Side-chain variation in a minibinder against lumazine synthase

The binder covers a surface of 6,7-dimethyl-8-ribityllumazine synthase, from Pseudomonadota, that runs from the face of a helix and its neighbouring strand to a tyrosine-bearing loop. The binder has 65 residues and meets this surface with an N-terminal loop and two helices. All structures and changes in binding described here are computed, not measured.

Target sequence: MTHYDTLHELEPDLDGAHLRIGIVMSHCNSTVCENLLGACIAALGQYGVKQENLTLTGVPGALEIPLMLQALASTGSHDALIALGAVMRGEKSYRFEVVCNECAAGITRVQLDTGVPIANGVLMTETDQQYGLTQYGAKAAATAVAMANLMHPFKRFHGTLPVSGVAA

Starting binder: STSFKGKSALEIAEMFERQKAELIERAAEDAENADSEDDAEEIREDAGIEVEVLGESIAYFKSWA

A model of the two together, with the target as the first chain:
């Protein structure tokens, strides 16, 4: 036995065929959000996530994303969640920073409080003409699938179910 | 609400085809008008990534048509 023969190294697992994924998307009137959602759905499909196991919920804005994520996580019906959206500076500058920071902090808090991994695909943009942003929808999908699979061994000790589902 | 509601997979793929075509034209104009060749090359690189991802989206939604 060599040093490297005993090394436990987790391979990325992007097999999504049995995963239940929830998407929370803030309202956005730009092509950026259309492209993010399309790339996210396409990437999930490429990893084998079935359409019947995919939930999409819209919220008015980025500040509403964490509460909806918490509601979905609390059902025990999802192996991972994805937040999608774009926050543009076209509003007053202090509001842009507050929205971006509070959304990201809220997502982190829900993820840690519930133990459900949440991929953050909420973009912070200066304009709707930036190139190369659509890939982050696909990257969020990959993160969600990978984290769902990575967290699976730890979830068999998940707590109380709400109304009907069984988490174990 | 999302712009996907009420659309077929083919209609969504066609939407992305139009966006991809418009992106290619806009990126070429932006690169031609860039302040430097370094800026122009950055535009071409970022637009290339965008075109590739849109192509993957198009292929996926067409697979459901």
């Amino acid at each position: 036995m060599t040093h490297y023969d005993t090394l436990h190294e987790l391979e990325p697992d992007l097999d999504g065929a049995h995963l239940r994924i929830g998407i929370v998307m803030s309202h956005c009137n730009s092509t950026v959000c259309e492209n993010l959602l399309g790339a996210c759905i396409a990437a999930l499909g490429q990893y084998g996530v079935k359409q019947e196991n995919l939930t999409l919920t819209g919220v008015p804005g980025a500040l509403e994303i964490p509460l909806m994520l918490q509601a979905l996580a609390s059902t025990g019906s999802h192996d991972a969640l994805i937040a999608l959206g774009a926050v543009m500076r076209g509003e007053k500058s202090y509001r842009f920073e507050v929205v971006c920071n509070e959304c990201a902090a809220g997502i982190t808090r829900v993820q840690l409080d519930t133990g459900v991994p949440i991929a953050n695909g909420v973009l912070m943009t200066e304009t709707d003409q930036q190139y190369g942003l659509t890939q982050y929808g696909a990257k969020a999908a990959a993160t969600a699938v990978a984290m769902a699979n990575l967290m699976h061994p730890f979830k068999r000790f998940h707590g109380t179910l709400p109304v009907s589902g069984v988490a174990a | 609400s999302t712009s996907f509601k009420g659309k077929s997979a083919l209609e969504i793929a066609e939407m992305f085809e139009r966006q991809k075509a418009e992106l290619i034209e806009r990126a070429a104009e932006d690169a031609e008008n860039a302040d430097s060749e370094d800026d122009a090359e950055e535009i071409r690189e970022d637009a290339g990534i965008e075109v590739e991802v849109l192509g993957e989206s198009i292929a996926y939604f067409k697979s459901w048509a």

Each candidate carries swaps in the binder and is compared with the baseline, the best design so far.

The first candidate combines Ser3Thr, Ala47Ser and Tyr60Ile, at positions touching, respectively, target Glu34, Tyr131 and the patch of Ile41, Ala42 and Gly45. Predicted affinity is about level, and the baseline stays. Binder Thr3 and Ser47 keep the same partners, while Ile60 meets target Ala42 and Gln46. Neighbouring aromatics gain contacts on the patch, perhaps compensating.

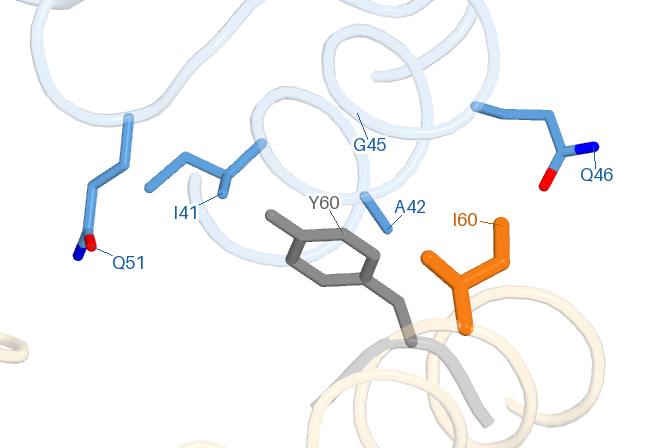
Tyr60Ile by target Ile41, Ala42, Gly45 and Gln46, with the old side chain gray, the new orange and the target blue. Throughout, dashed lines are the polar contacts of just the one model drawn; the discussion ignores those that don't recur across predictions.

Ile49Gly removes a side chain resting on target Gln135. When we introduce it, we see far looser predicted binding. Glycine hardly reaches that residue, and its flexibility may also destabilize the binder's second helix.

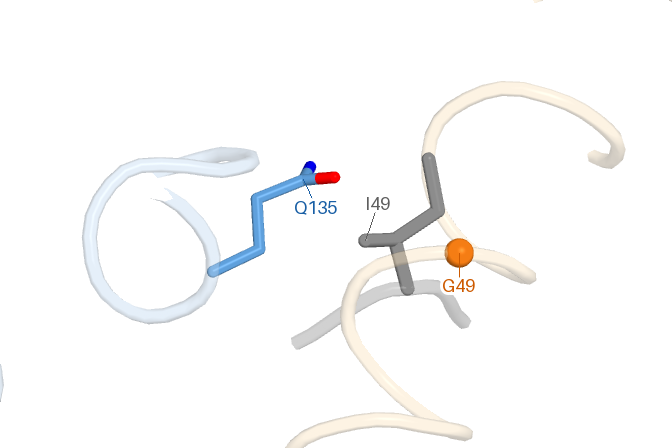
Ile49Gly beside target Gln135.

Met15Val alters a contact with target Glu34, while Asp30Ile and Ile43Ala alter a hydrogen bond and packing at target Tyr131. Modelled binding deteriorates sharply. Neither position 30 nor 43 keeps a stable contact, and binder Val15 only grazes target Asn35. Opening the pocket around the tyrosine is a plausible cause.

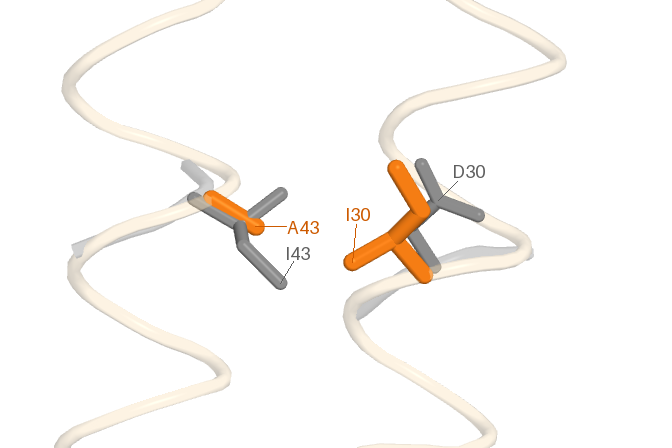
Asp30Ile and Ile43Ala, with the old binder laid onto the new pose.

Phe61Met replaces a ring lying on target Gly38 and Ile41. If it is introduced, binding is expected to weaken greatly. No reliable pose emerges. Glycine leaves a shallow hollow on a helix, which a flat ring probably covers better than a flexible chain.

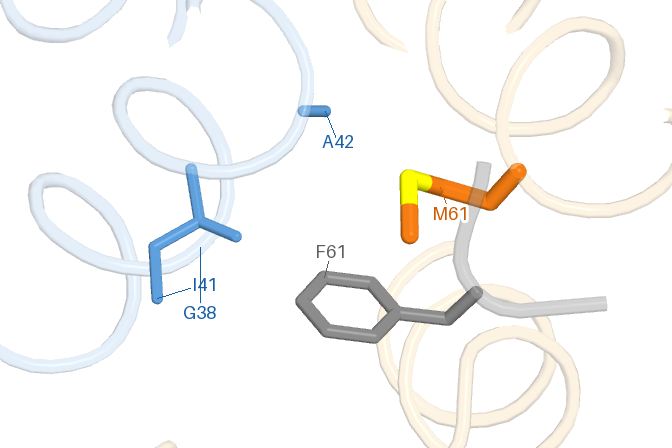
Phe61Met by target Gly38, Ile41 and Ala42.

Asp30Phe replaces a hydrogen-bond partner of target Tyr131. This candidate is predicted to bind more loosely. The ring makes little contact, and binder Arg26, Ala27 and Ala47 also lose interactions with the tyrosine, suggesting that aspartate helps position it.

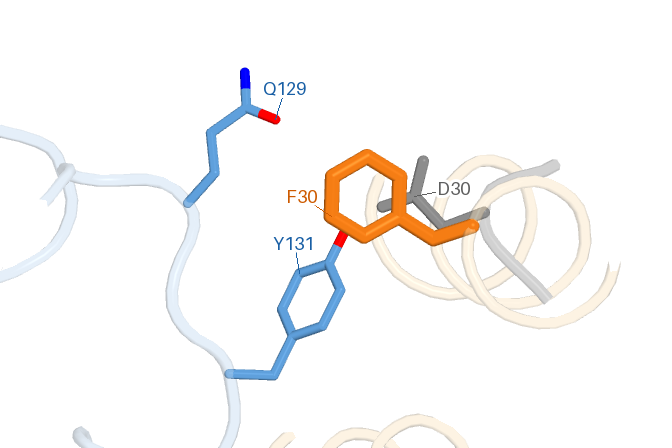
Asp30Phe near target Gln129 and Tyr131.

Glu50Asp shortens an acid that hydrogen-bonds to the backbone of target Gly132, Leu133 and Thr134, and to the threonine's side chain. Predicted affinity rises, and this becomes the baseline. Aspartate keeps those bonds and adds packing on target Tyr131, while binder Asp46 gains a backbone bond to target Gly132. The shorter reach may draw the loop closer.

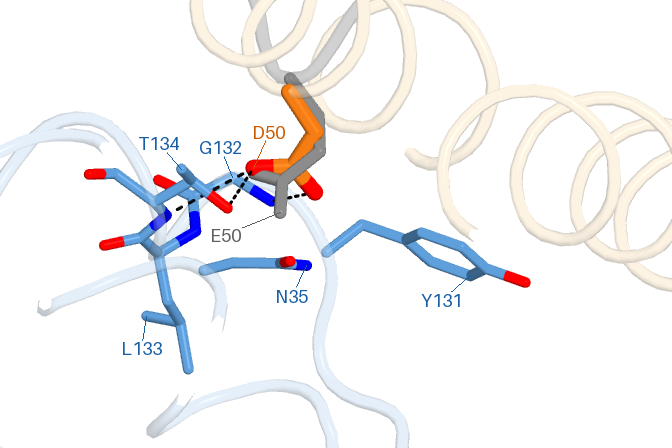
Glu50Asp with target Tyr131, Gly132, Leu133 and Thr134.

Phe16Gln replaces a ring on target Glu34, Asn35 and Gly38, Asp50Ser changes the loop-binding acid, and Glu56Met alters a residue skirting target Ala42 and Gln46. With these we see much looser computed binding. The complex cannot be placed with confidence, so contacts do not identify the cause.

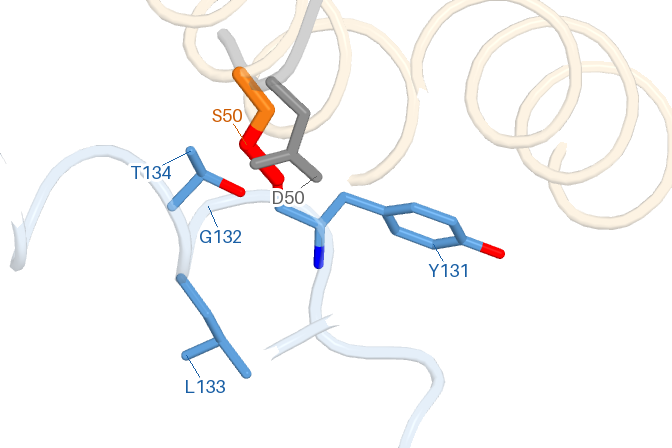
Asp50Ser beside target Tyr131 through Thr134.

Arg26Lys, Leu54Phe and Phe61Met change a hydrogen bond to target Tyr131, packing on target Asn35 and the ring over target Gly38 and Ile41. Predicted binding deteriorates greatly, with no dependable pose. Phe61Met did as much alone, so the other swaps cannot be judged.

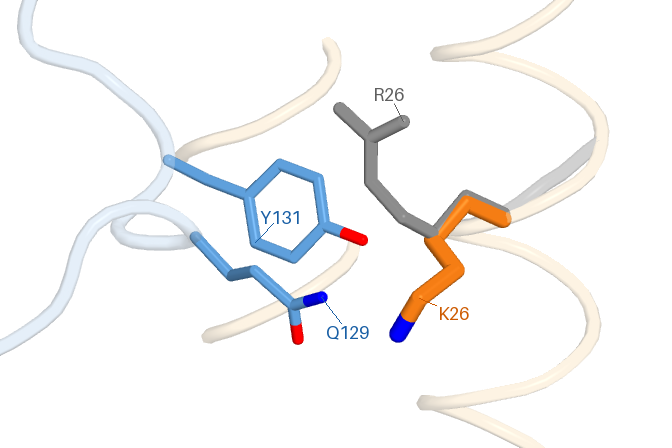
Arg26Lys near target Gln129 and Tyr131, laid onto the earlier pose.

Next come Gln19Asn, at target Thr31 and Glu34, Asp46Leu, at target Tyr131 and Gly132, and Trp64Gln, on the fringe of target Gln51. If these are introduced, binding is expected to improve, and all three are carried forward. Binder Asn19 hydrogen-bonds to target Glu34 and Asn35, Leu46 packs against both loop residues while keeping its backbone bond, and Gln64 has no lasting contact. Either the added hydrogen bond or the nonpolar packing could contribute.

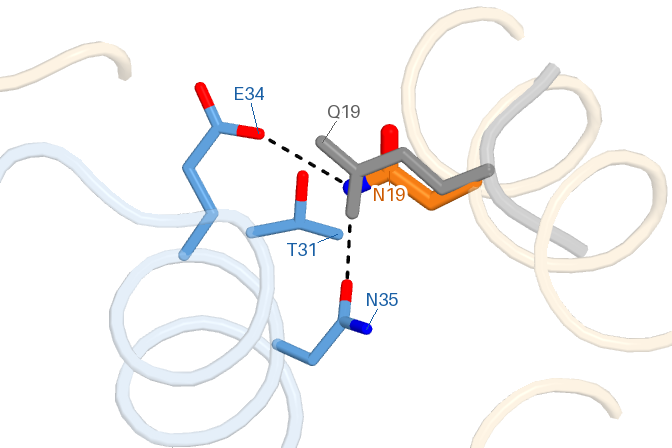
Gln19Asn with target Thr31, Glu34 and Asn35.

Arg26Tyr and Asp30Arg replace hydrogen-bond partners of target Tyr131, and Ile49Glu changes the residue on target Gln135. This candidate binds more loosely in the model. New polar bonds form to target Asp128, including a salt bridge, and to Gln135, but binder Leu23 and Ala27 let go of the tyrosine. Its enclosure seems to matter more than those gains.

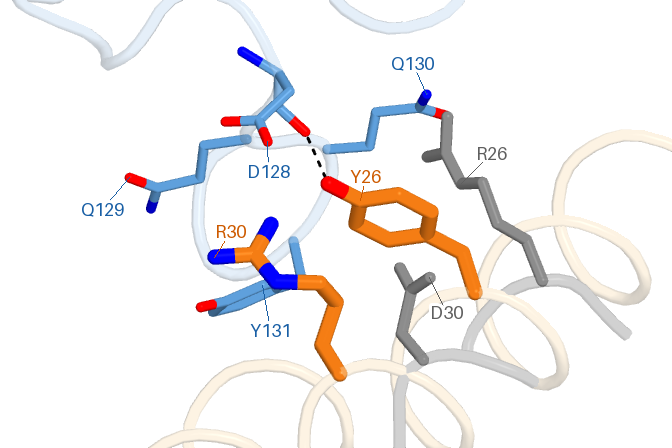
Arg26Tyr and Asp30Arg by target Asp128 through Tyr131.

Ala9Asn changes a residue with no regular target contact. Predicted affinity is essentially flat, and the swap is set aside. Asparagine hydrogen-bonds to target Gln51, but such a bond may do little more than replace one to water.

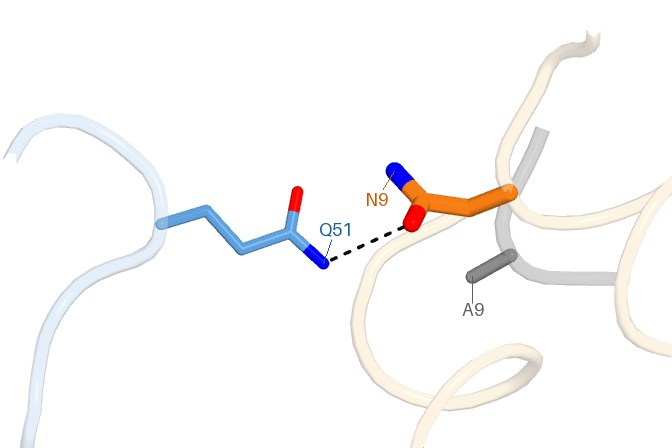
Ala9Asn beside target Gln51.

Leu23Met and Leu46Gln alter packing around target Tyr131, and Val53Leu alters packing on target Thr134 and Gln135. Introducing them, we see steady predicted binding and keep the baseline. All three retain their packing partners, although position 46 loses its backbone bond, so these sites appear to accept some variation.

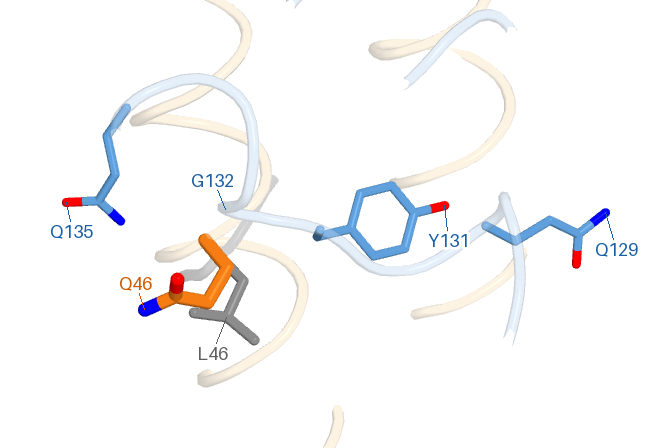
Leu46Gln near target Tyr131, Gly132 and Gln135.

Met15His and Ser57Ile change residues in light contact with the target helix, while Phe16Asn replaces the ring on target Glu34, Asn35 and Gly38. Computed binding deteriorates markedly. Binder His15 bonds to target Glu34 and Ile57 meets target Gly38 and Ala39, but Asn16 scarcely engages and the binder's N-terminal loop loses packing. Lost nonpolar bulk at 16 or crowding at 57 could be responsible.

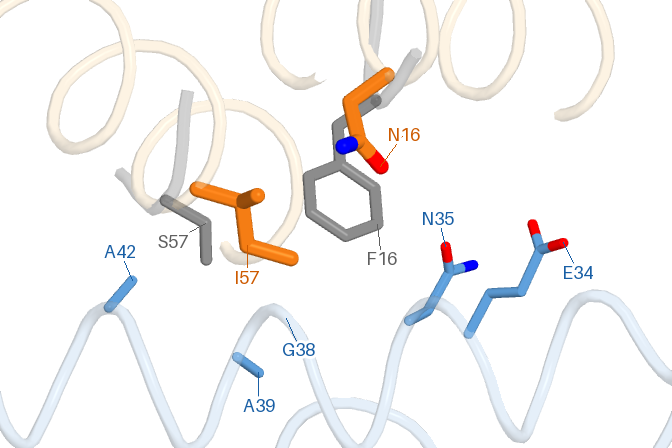
Ser57Ile and Phe16Asn by target Glu34, Asn35, Gly38 and Ala39.

Arg18Glu lies outside the contacts, Ser57Ala borders the target helix, and Phe61Trp enlarges the ring on target Gly38, Ile41 and Ala42. With these swaps, binding is expected to weaken. Contacts at 18 and 57 are unchanged, whereas tryptophan keeps only target Ile41, perhaps being too large for the hollow.

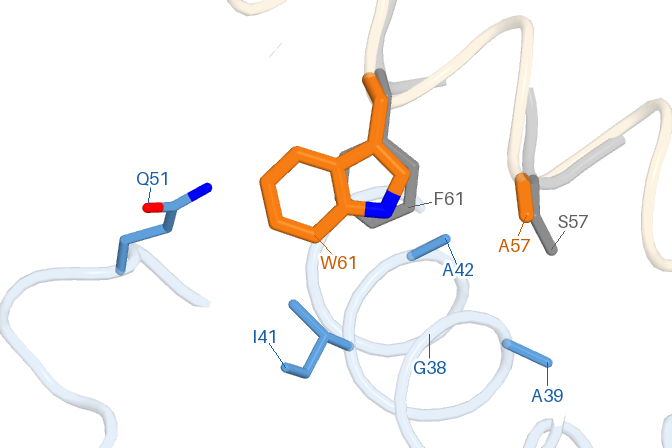
Phe61Trp and Ser57Ala by target Gly38, Ala39, Ile41 and Ala42.

Phe4Ala, Tyr60Ser and Phe61Ser remove rings covering the target helix between Leu37 and Gln46. Predicted affinity falls steeply. No trustworthy pose remains, probably because small side chains cannot replace so much buried surface.

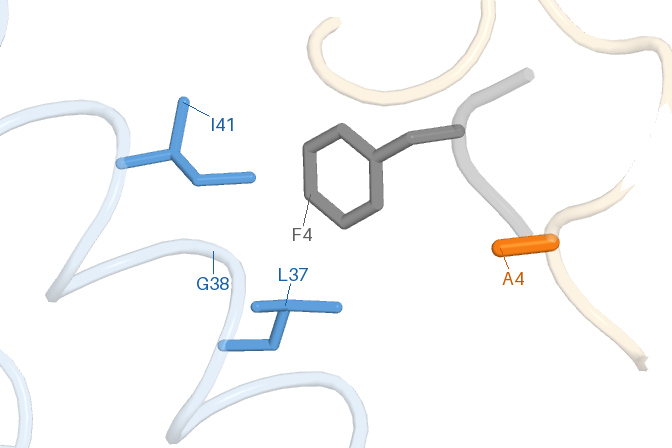
Phe4Ala by target Leu37, Gly38 and Ile41, laid onto the earlier pose.

Ala9Asn and Asp38Glu, at positions without stable target contacts, accompany Phe16Leu, which faces target Glu34, Asn35 and Gly38. Here we see tighter predicted binding, and all three enter the baseline. Binder Asn9 again bonds to target Gln51, Leu16 only brushes the helix, and binder Glu38 stays uninvolved. Since Ala9Asn alone was neutral, the contacts do not readily explain the gain.

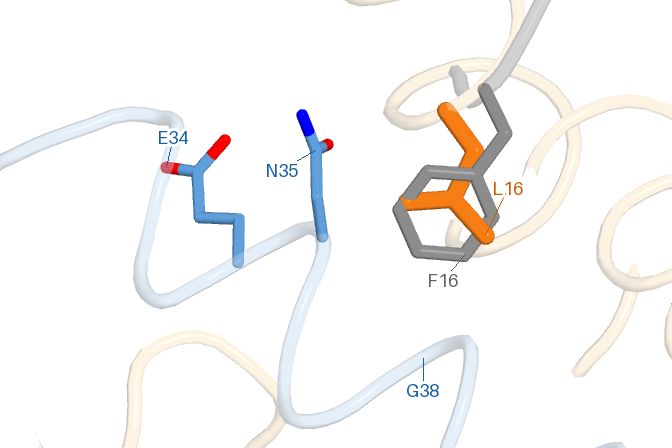
Phe16Leu with target Glu34, Asn35 and Gly38.

Ser3Lys, Leu23Met and Phe61Lys change residues that respectively graze target Glu34, touch Tyr131, and cover Gly38 and Ile41. Modelled binding deteriorates. Binder Lys3 forms a salt bridge with target Glu34 and Met23 still touches the tyrosine, but Lys61 makes little contact. Loss of the ring is the likeliest cost.

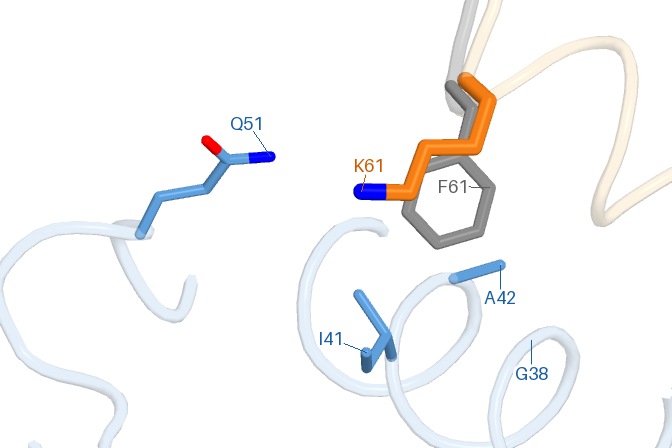
Phe61Lys near target Gly38, Ile41 and Gln51.

Ile43Val trims a contact with target Tyr131, Asp50Ser replaces the acid bonded to target Gly132 through Thr134, and Glu56Ser lies near target Gln46. If these are introduced, binding is expected to stay about the same, so the baseline stands. Valine still touches the tyrosine, while binder Ser50 bonds only to the backbone of target Gly132. The full network thus seems dispensable in this setting.

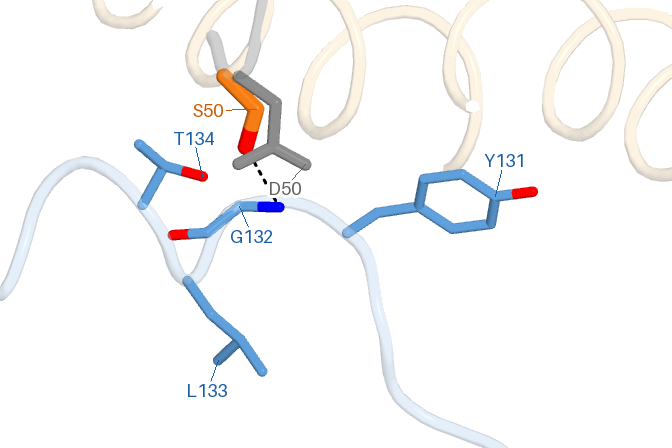
Asp50Ser with target Tyr131, Gly132, Leu133 and Thr134.

Phe4Arg replaces a ring on target Leu37, Gly38 and Ile41, Asn19Arg a hydrogen-bond partner of target Glu34 and Asn35, and Leu54His a contact with target Asn35 and Thr134. This candidate is predicted to bind more loosely. Binder Arg4 finds no stable partner, and the other two keep only target Asn35, so lost packing and lost hydrogen bonding may both count.

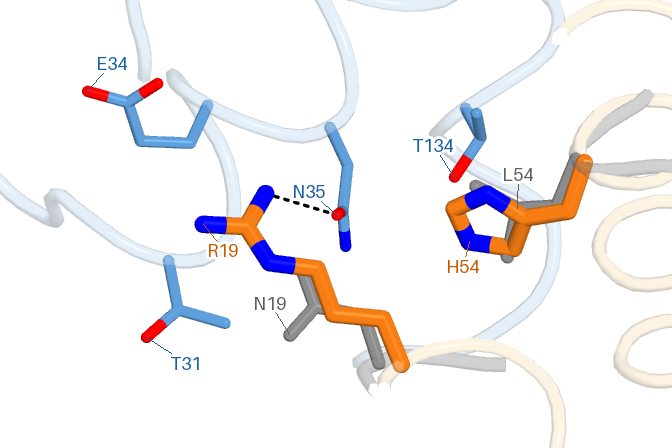
Asn19Arg and Leu54His by target Thr31, Glu34, Asn35 and Thr134.

The best design overall carries Ala9Asn, Phe16Leu, Gln19Asn, Asp38Glu, Asp46Leu, Glu50Asp and Trp64Gln. It has a confidently modelled interface and is predicted to bind far better than the start.

Final binder: STSFKGKSNLEIAEMLERNKAELIERAAEDAENADSEEDAEEIRELAGIDVEVLGESIAYFKSQA

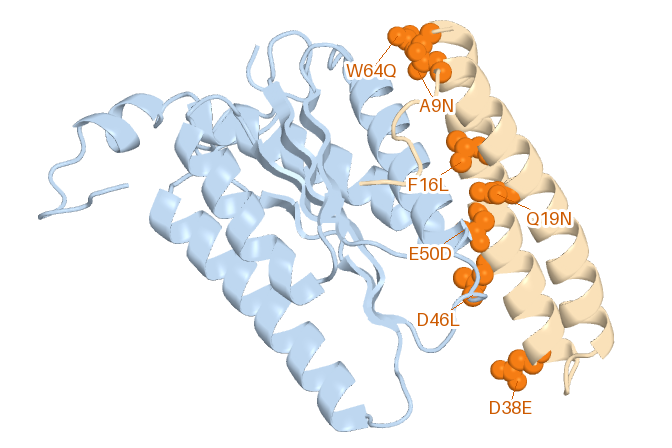
The final complex, with the target pale blue, the binder pale orange and side chains that differ from the start as orange spheres.

On the target helix, the predictions favor aromatic cover from binder Phe4, Tyr60 and especially Phe61, although one candidate tolerates isoleucine at 60. Nearby, they favor leucine or phenylalanine at 16 and an amide at 19 facing target Glu34 and Asn35, both inferred from combined swaps.

At the target loop, they favor enclosing Tyr131 with nonpolar binder side chains at 23, 27, 43 and 46, together with hydrogen bonds from binder Arg26 and Asp30. Binder Ile49 suits target Gln135, and a short polar residue at 50 suits the loop backbone, with aspartate preferred to glutamate. The predictions argue against replacing binder Phe61, placing glycine at 49 or bulky residues at 30, and giving up packing for peripheral salt bridges.